# Reading a minibinder interface, one change at a time

The starting design is a 78-residue minibinder that lays its helices against a helical face of its target and pairs a strand with the edge of the target's sheet. That target is a bacterial FAS1-like dehydratase domain-containing protein.

Target sequence: MIDRSFIGHVFDPFTVEVEKGRIRFFARTIGETNPVFTDEAAARAAGYASLPLPPTQLFCLEMDGPDPFLFFNRLGLDFARLLHGEQSFAYQRVVCAGERLTFTQTVADIYDKKNGALEFVLRETAVDDEAGRRVADLKSTLVIRNG

Starting design: GEVDVDIDMDEVDMDRIRRIVKRYALRFRGVSEEEAEEYAEKPGIFAAFAREAGINDANRALGEDPDVNEIRIRNLNV

In silico complex, binder last:
């Protein structure tokens, strides 16, 4: 059983630069064909300062921190039993290449169902720009299958 | 508003996703071949990368409806 005393724990924040190469790679990987995500001239013609970040790529950037497994290892999660149950994104604005984003992860909840056969960890991540303004909130529901 | 996307992980080509995750790690994280392989061998974490079809549909929905500012992606197999 995951230690419930972690509920409310806040991890040290980390910063990731939004890079054009990563945006292009992500867009091609998911089959996105809109040229605003790969061609800077198209992006600027559409009114963006540079390539806009596809909204769901924020989860990939969250995993680009200096220790992508810290959250999981600190809670003692077994990767062989771990499933990603849900991922949500709530945006305040579009982020573009060249920005630096700071991610702050919090253990929002830990609970179980089916007498501990399923355990759940809710991770909430605040994403802030260089001015300290919130640009997005992420939620990950992690599921540990014990039985 | 919000867009909801449901993903059936049984229909995902995990070998393809593992190769993509390894390639991404090698190219962008500055890690060794061994570390990139470790990333590719931890499917629970990288399942979100593996949901590219559902992620693409969610991103497309955001571009089609200006009132949408939230996305929720759910794993049907959980």

The binder's first helix rests on target Phe25, its second runs past target Met63, Phe69 and Phe72, and its third reaches target Pro55 and Thr56. Binder residues 69 to 75 form a ladder of backbone hydrogen bonds with target Tyr91, Phe89, Gln87 and Gly85.

All structures and binding effects here are computed, not measured. Every change is made in the binder, and each design is compared with its parent, the best design so far.

## 1. Arg23Met + Ile71Gln

This design ranks far worse than the start. In the parent, Arg23 lies against target Phe25, and Ile71 against target Thr56, Phe89 and Tyr91. A polar glutamine may suit those aromatic neighbours poorly, but the variant cannot be placed reliably, and neither change is tested alone.

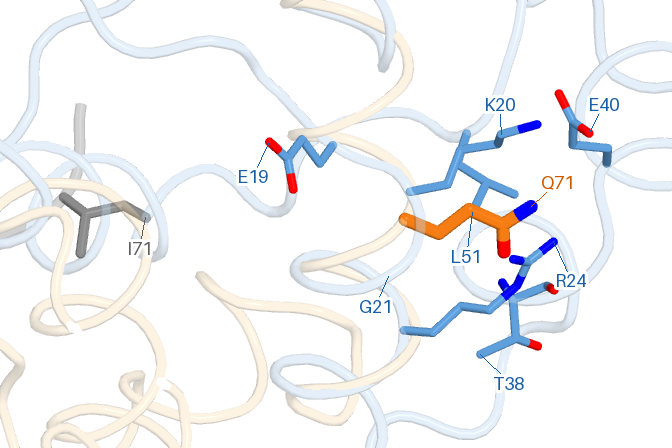
Ile71Gln, with the variant overlaid on the parent's pose, showing the old side chain in gray, the new in orange, and target residues including Glu19, Lys20 and Arg24 in blue. Here and below, any dashes link polar atoms that lie close in one sampled model; some don't hold up in repeat predictions, and the text doesn't count them.

## 2. Ile45Pro

The change is predicted to be tolerated, without displacing the parent. Ile45 touches target Met63 and Phe72, whereas the proline makes a backbone hydrogen bond to target His84. Elsewhere, binder Arg16 gains a bond to target Thr29 and binder Asn59 loses target Thr56, so gains and losses may cancel.

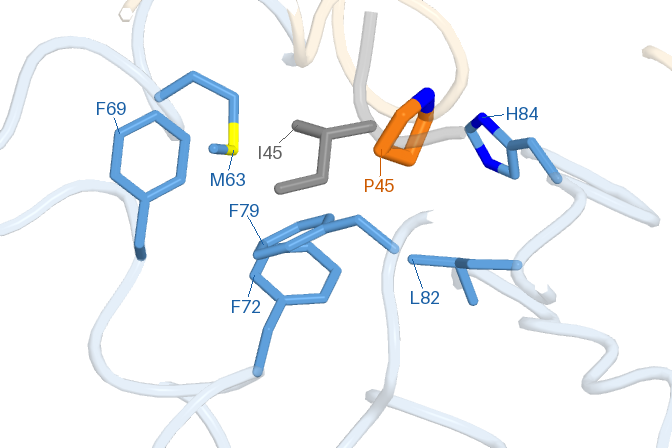
Ile45Pro with target Met63, Phe72 and His84.

## 3. Lys42Arg + Glu70His

The pair scores far below the parent. Lys42 originally meets target Phe69 and Phe79, while Glu70 sits against target Ala90. The variant has no dependable placement, leaving no new contacts to explain the drop.

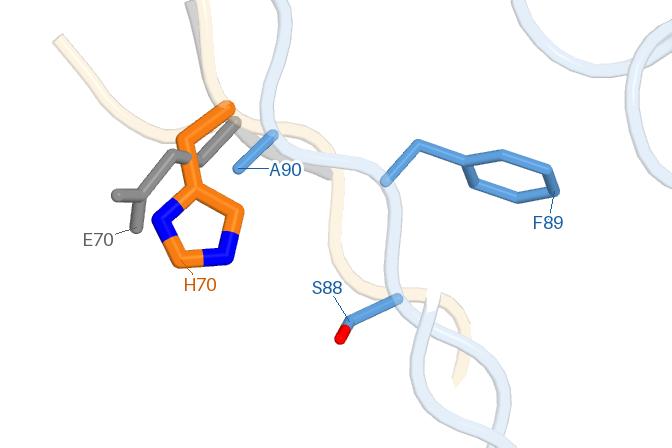
Glu70His with target Ser88, Phe89 and Ala90.

## 4. Pro43Phe

The modelled interaction gets much stronger, and this design becomes the parent. Pro43 has no consistent target contact, but phenylalanine reaches a hydrophobic patch of target Met63, Pro68, Phe69, Phe72 and Phe79. Covering that patch may help. So may simply removing proline, which lacks the backbone NH used in helical hydrogen bonding and could distort the second helix here.

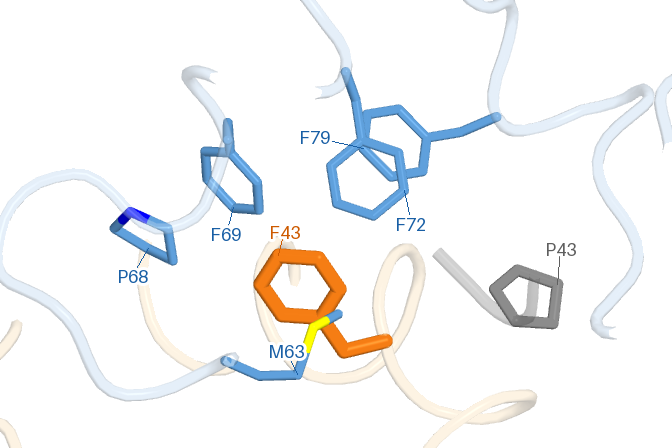
Pro43Phe, with the old binder overlaid on the new pose, among target Met63, Pro68, Phe69, Phe72 and Phe79.

## 5. Phe28Arg + Phe49Val

Together these changes are predicted to be very damaging. Phe28 lies on target Gly21, Arg22 and Phe25, but the arginine instead forms a salt bridge with target Asp64. Valine keeps none of Phe49's contacts with target His84, Glu86 and Gln87, and the binder shifts. The new charge pair apparently cannot make up for the lost aromatic surface.

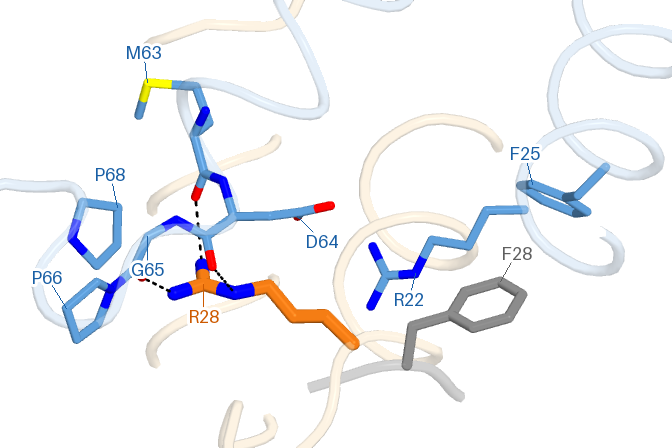
Phe28Arg with target Arg22, Phe25, Asp64 and Pro68.

## 6. Leu62Val + Gly63Leu

This design ranks better, and both changes carry forward. Valine keeps Leu62's contact with target Pro55 and adds target Tyr91. Leu63, replacing a glycine with no regular partner, takes over target Phe37, Tyr48 and Val94 from position 62 and also reaches target Pro52 and Pro55. The pair probably covers this nonpolar surface more fully, and losing glycine may steady the helix.

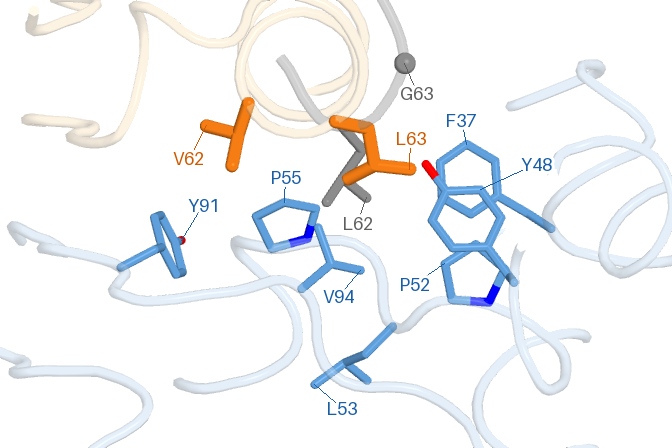
Leu62Val + Gly63Leu with target Phe37, Tyr48, Pro55, Tyr91 and Val94.

## 7. Glu38Arg + Glu70Gln

The variant is predicted to bind worse. Glu38 rests against target Phe69, whereas arginine only grazes that residue and target Phe79. Gln70 keeps the contact with target Ala90, but binder Tyr39 loses its hydrogen bond to target Asp64. Both changes remove negative charge, and either could be responsible.

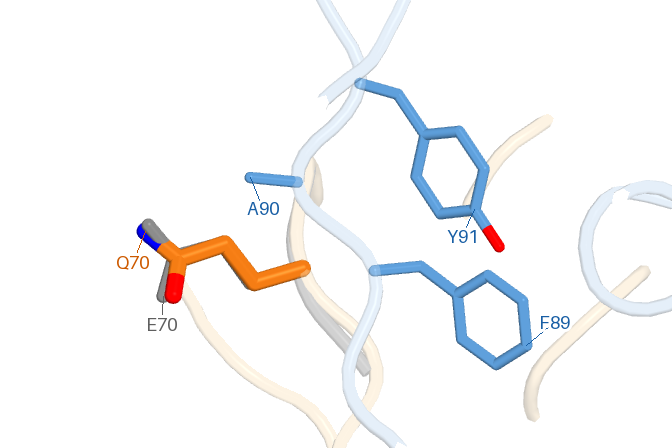
Glu70Gln with target Phe89, Ala90 and Tyr91.

## 8. Met14Leu + Glu38Ile

Here the modelled interaction gets much weaker. Position 14 has no lasting target contact before or after, and Ile38 adds target Phe79 while keeping target Phe69. These local contacts do not explain the result. The cause may be indirect, since binder Tyr24 loses target Asp64 and binder Phe28 loses target Gly21.

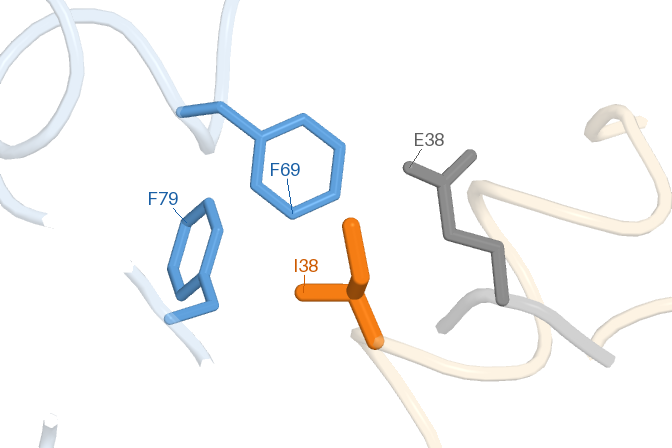
Glu38Ile, with the old binder overlaid on the new pose, beside target Phe69 and Phe79.

## 9. Arg23Leu

The design scores about level with the parent, which stays. Arg23 leans on target Phe25, while leucine only brushes it. That contact seems dispensable, perhaps because binder Ile20, Tyr24 and Phe28 also cover the ring.

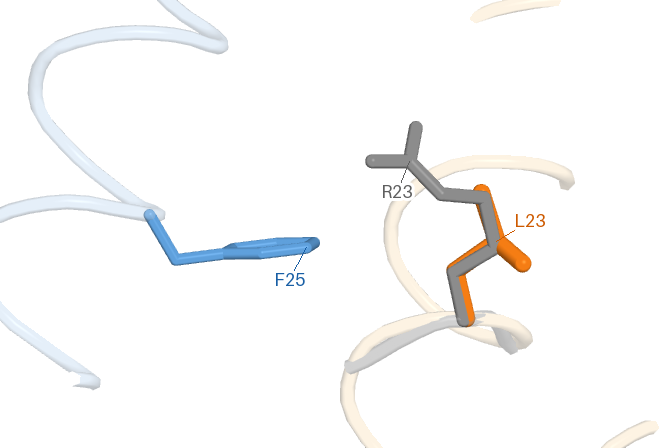
Arg23Leu with target Phe25.

## 10. Phe43Val

Valine is predicted to be tolerated, though the parent keeps Phe43. Of the broad patch that phenylalanine covers, valine touches only target Met63. This suggests that the large gain in design 4 owes more to removing proline than to adding an aromatic ring.

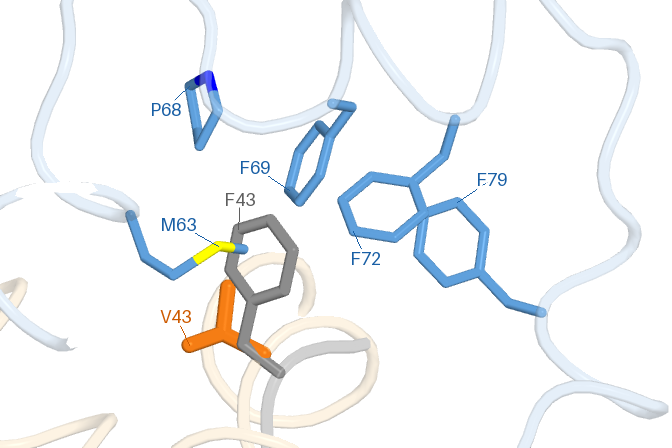
Phe43Val with target Met63, Pro68, Phe69, Phe72 and Phe79.

## 11. Glu38Met + Asn75Gly

This combination ranks far worse. Met38 trades target Phe69 for target Phe79, and Gly75 loses Asn75's hydrogen bonds to the backbone of target His84 and Gly85. Flexible glycine may fray the end of the paired strand, although the change at position 38 could also contribute.

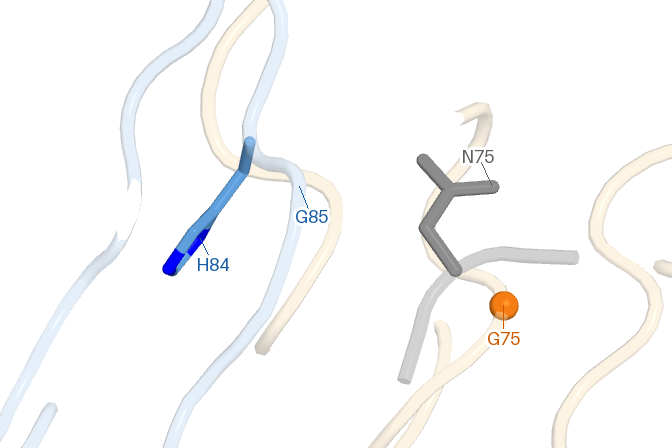
Asn75Gly with target His84 and Gly85.

## 12. Ala47Trp + Arg51Ile

The design is predicted to bind better and becomes the parent. Ala47 makes no persistent contact, while tryptophan spans target Phe26, Cys60 and Met63. Arg51 touches target Phe26 and Ile30 and hydrogen-bonds to target Thr29; isoleucine gives up that bond and nestles against target Thr29 and Ile30. Burying more nonpolar surface is a plausible reason, though the credit belongs to the pair.

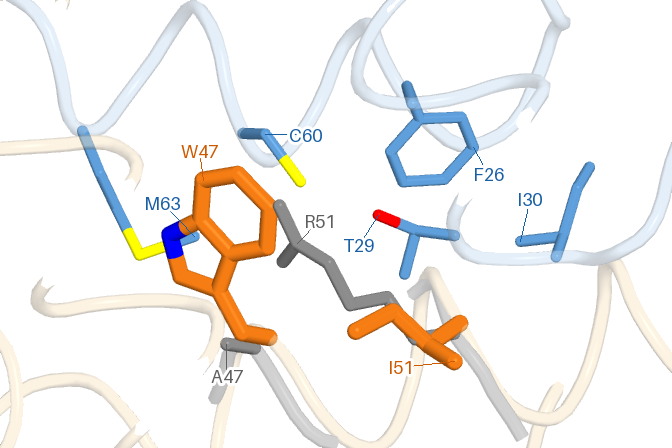
Ala47Trp + Arg51Ile with target Phe26, Thr29, Ile30, Cys60 and Met63.

## 13. Tyr24Trp + Asn75Ile

These changes score below the parent. Tryptophan preserves tyrosine's contacts with target Arg22, Phe25 and Asp64, including the hydrogen bond. Ile75 still pairs with target Gly85 but drops the bond to the backbone of target His84. The missing side-chain amide may be the cost, though tryptophan's bulk cannot be excluded.

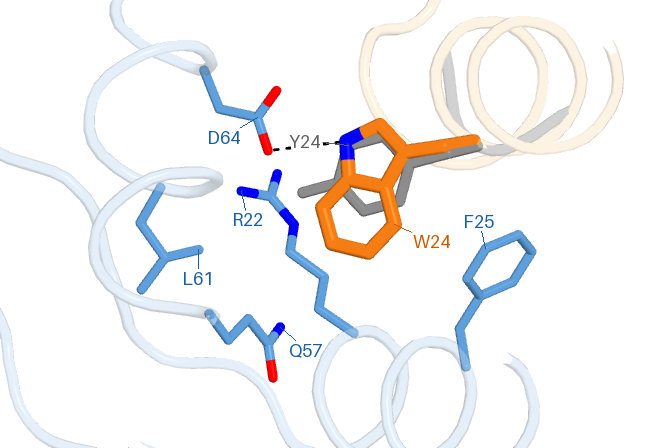
Tyr24Trp with target Arg22, Phe25 and Asp64.

## 14. Tyr24Gln + Glu64Asn

The ranking is essentially unchanged, and the parent stays. Gln24 loses target Arg22 but still touches target Phe25 and hydrogen-bonds to target Asp64, so an aromatic ring appears optional here. Binder Glu64 only skims target Asn34, and asparagine loses even that slight contact.

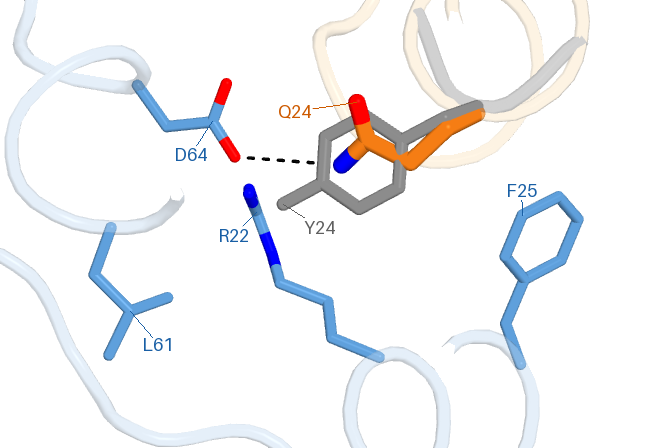
Tyr24Gln with target Arg22, Phe25, Leu61 and Asp64.

## 15. Lys42Arg

Predicted binding is about the same, and the change is not kept. Both long, positive side chains lie against target Phe69 and Phe79. This points to Glu70His as the likelier problem in design 3, although the parent has changed since then.

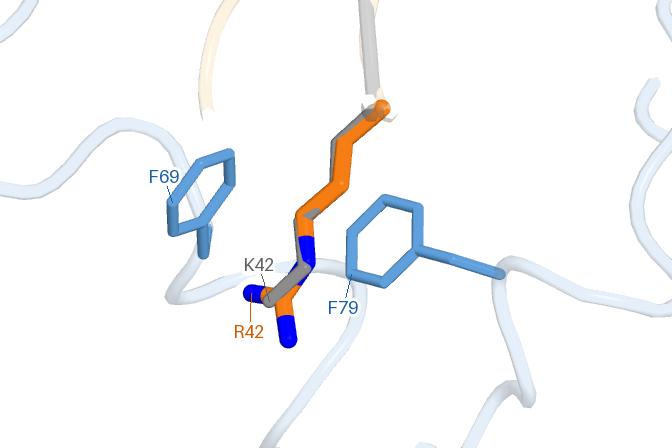
Lys42Arg with target Phe69 and Phe79.

## 16. Tyr39Lys + Arg72Lys

The pair ranks alongside the parent and is not carried forward. Lys39 gives up tyrosine's hydrogen bonds to target Met63 and Asp64, making only glancing contact with target Pro68 and Phe69. Lys72 stays against target Glu86 and Ser88 but loses the salt bridge. These polar interactions seem to add little on balance.

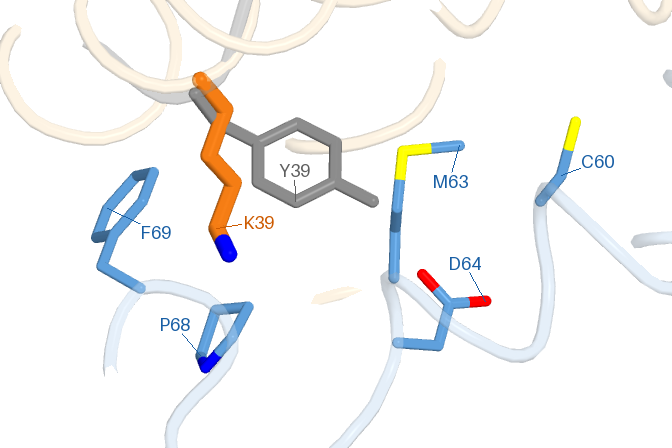
Tyr39Lys with target Met63, Asp64, Pro68 and Phe69.

## The final design

The best overall is design 12, which combines Pro43Phe + Ala47Trp + Arg51Ile + Leu62Val + Gly63Leu. It ranks far better than the start, and its interface is predicted with confidence.

Final sequence: GEVDVDIDMDEVDMDRIRRIVKRYALRFRGVSEEEAEEYAEKFGIFWAFAIEAGINDANRAVLEDPDVNEIRIRNLNV

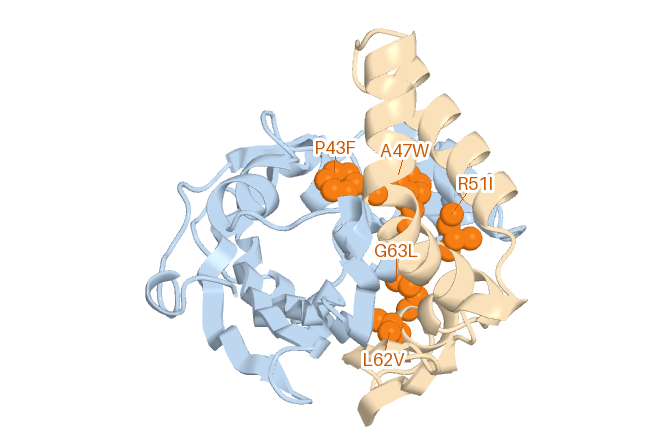
The final complex, with the target in pale blue, the binder in pale orange, and side chains that differ from the start as orange spheres.

## What this target wants from a binder

The predictions favor a broad hydrophobic face on the binder's second and third helices. Phe46 and Phe49 reach toward the target's strand, Trp47 and Ile51 cover the region around target Phe26 and Ile30, and Val62 and Leu63 meet around target Pro55. At position 43, phenylalanine and valine serve about equally, and proline is the residue to avoid, even though the starting design tolerates one at 45.

They also favor an intact strand pairing along target Gly85 to Tyr91, with nonpolar Ile71 and hydrogen-bonding Asn75. On the first helix, every side chain tried at position 24 keeps a hydrogen bond to target Asp64, making a donor there a reasonable choice. Positions 23, 39, 42 and 72 accept the substitutions tried.

The remaining cautions come from paired changes, so individual blame is uncertain. Every design that replaces Glu38, Glu70, Ile71 or Asn75 ranks worse, as does the one that removes both Phe28 and Phe49. The predictions favor keeping those residues while adding nonpolar bulk where small helix residues face uncovered hydrophobic surface on the target.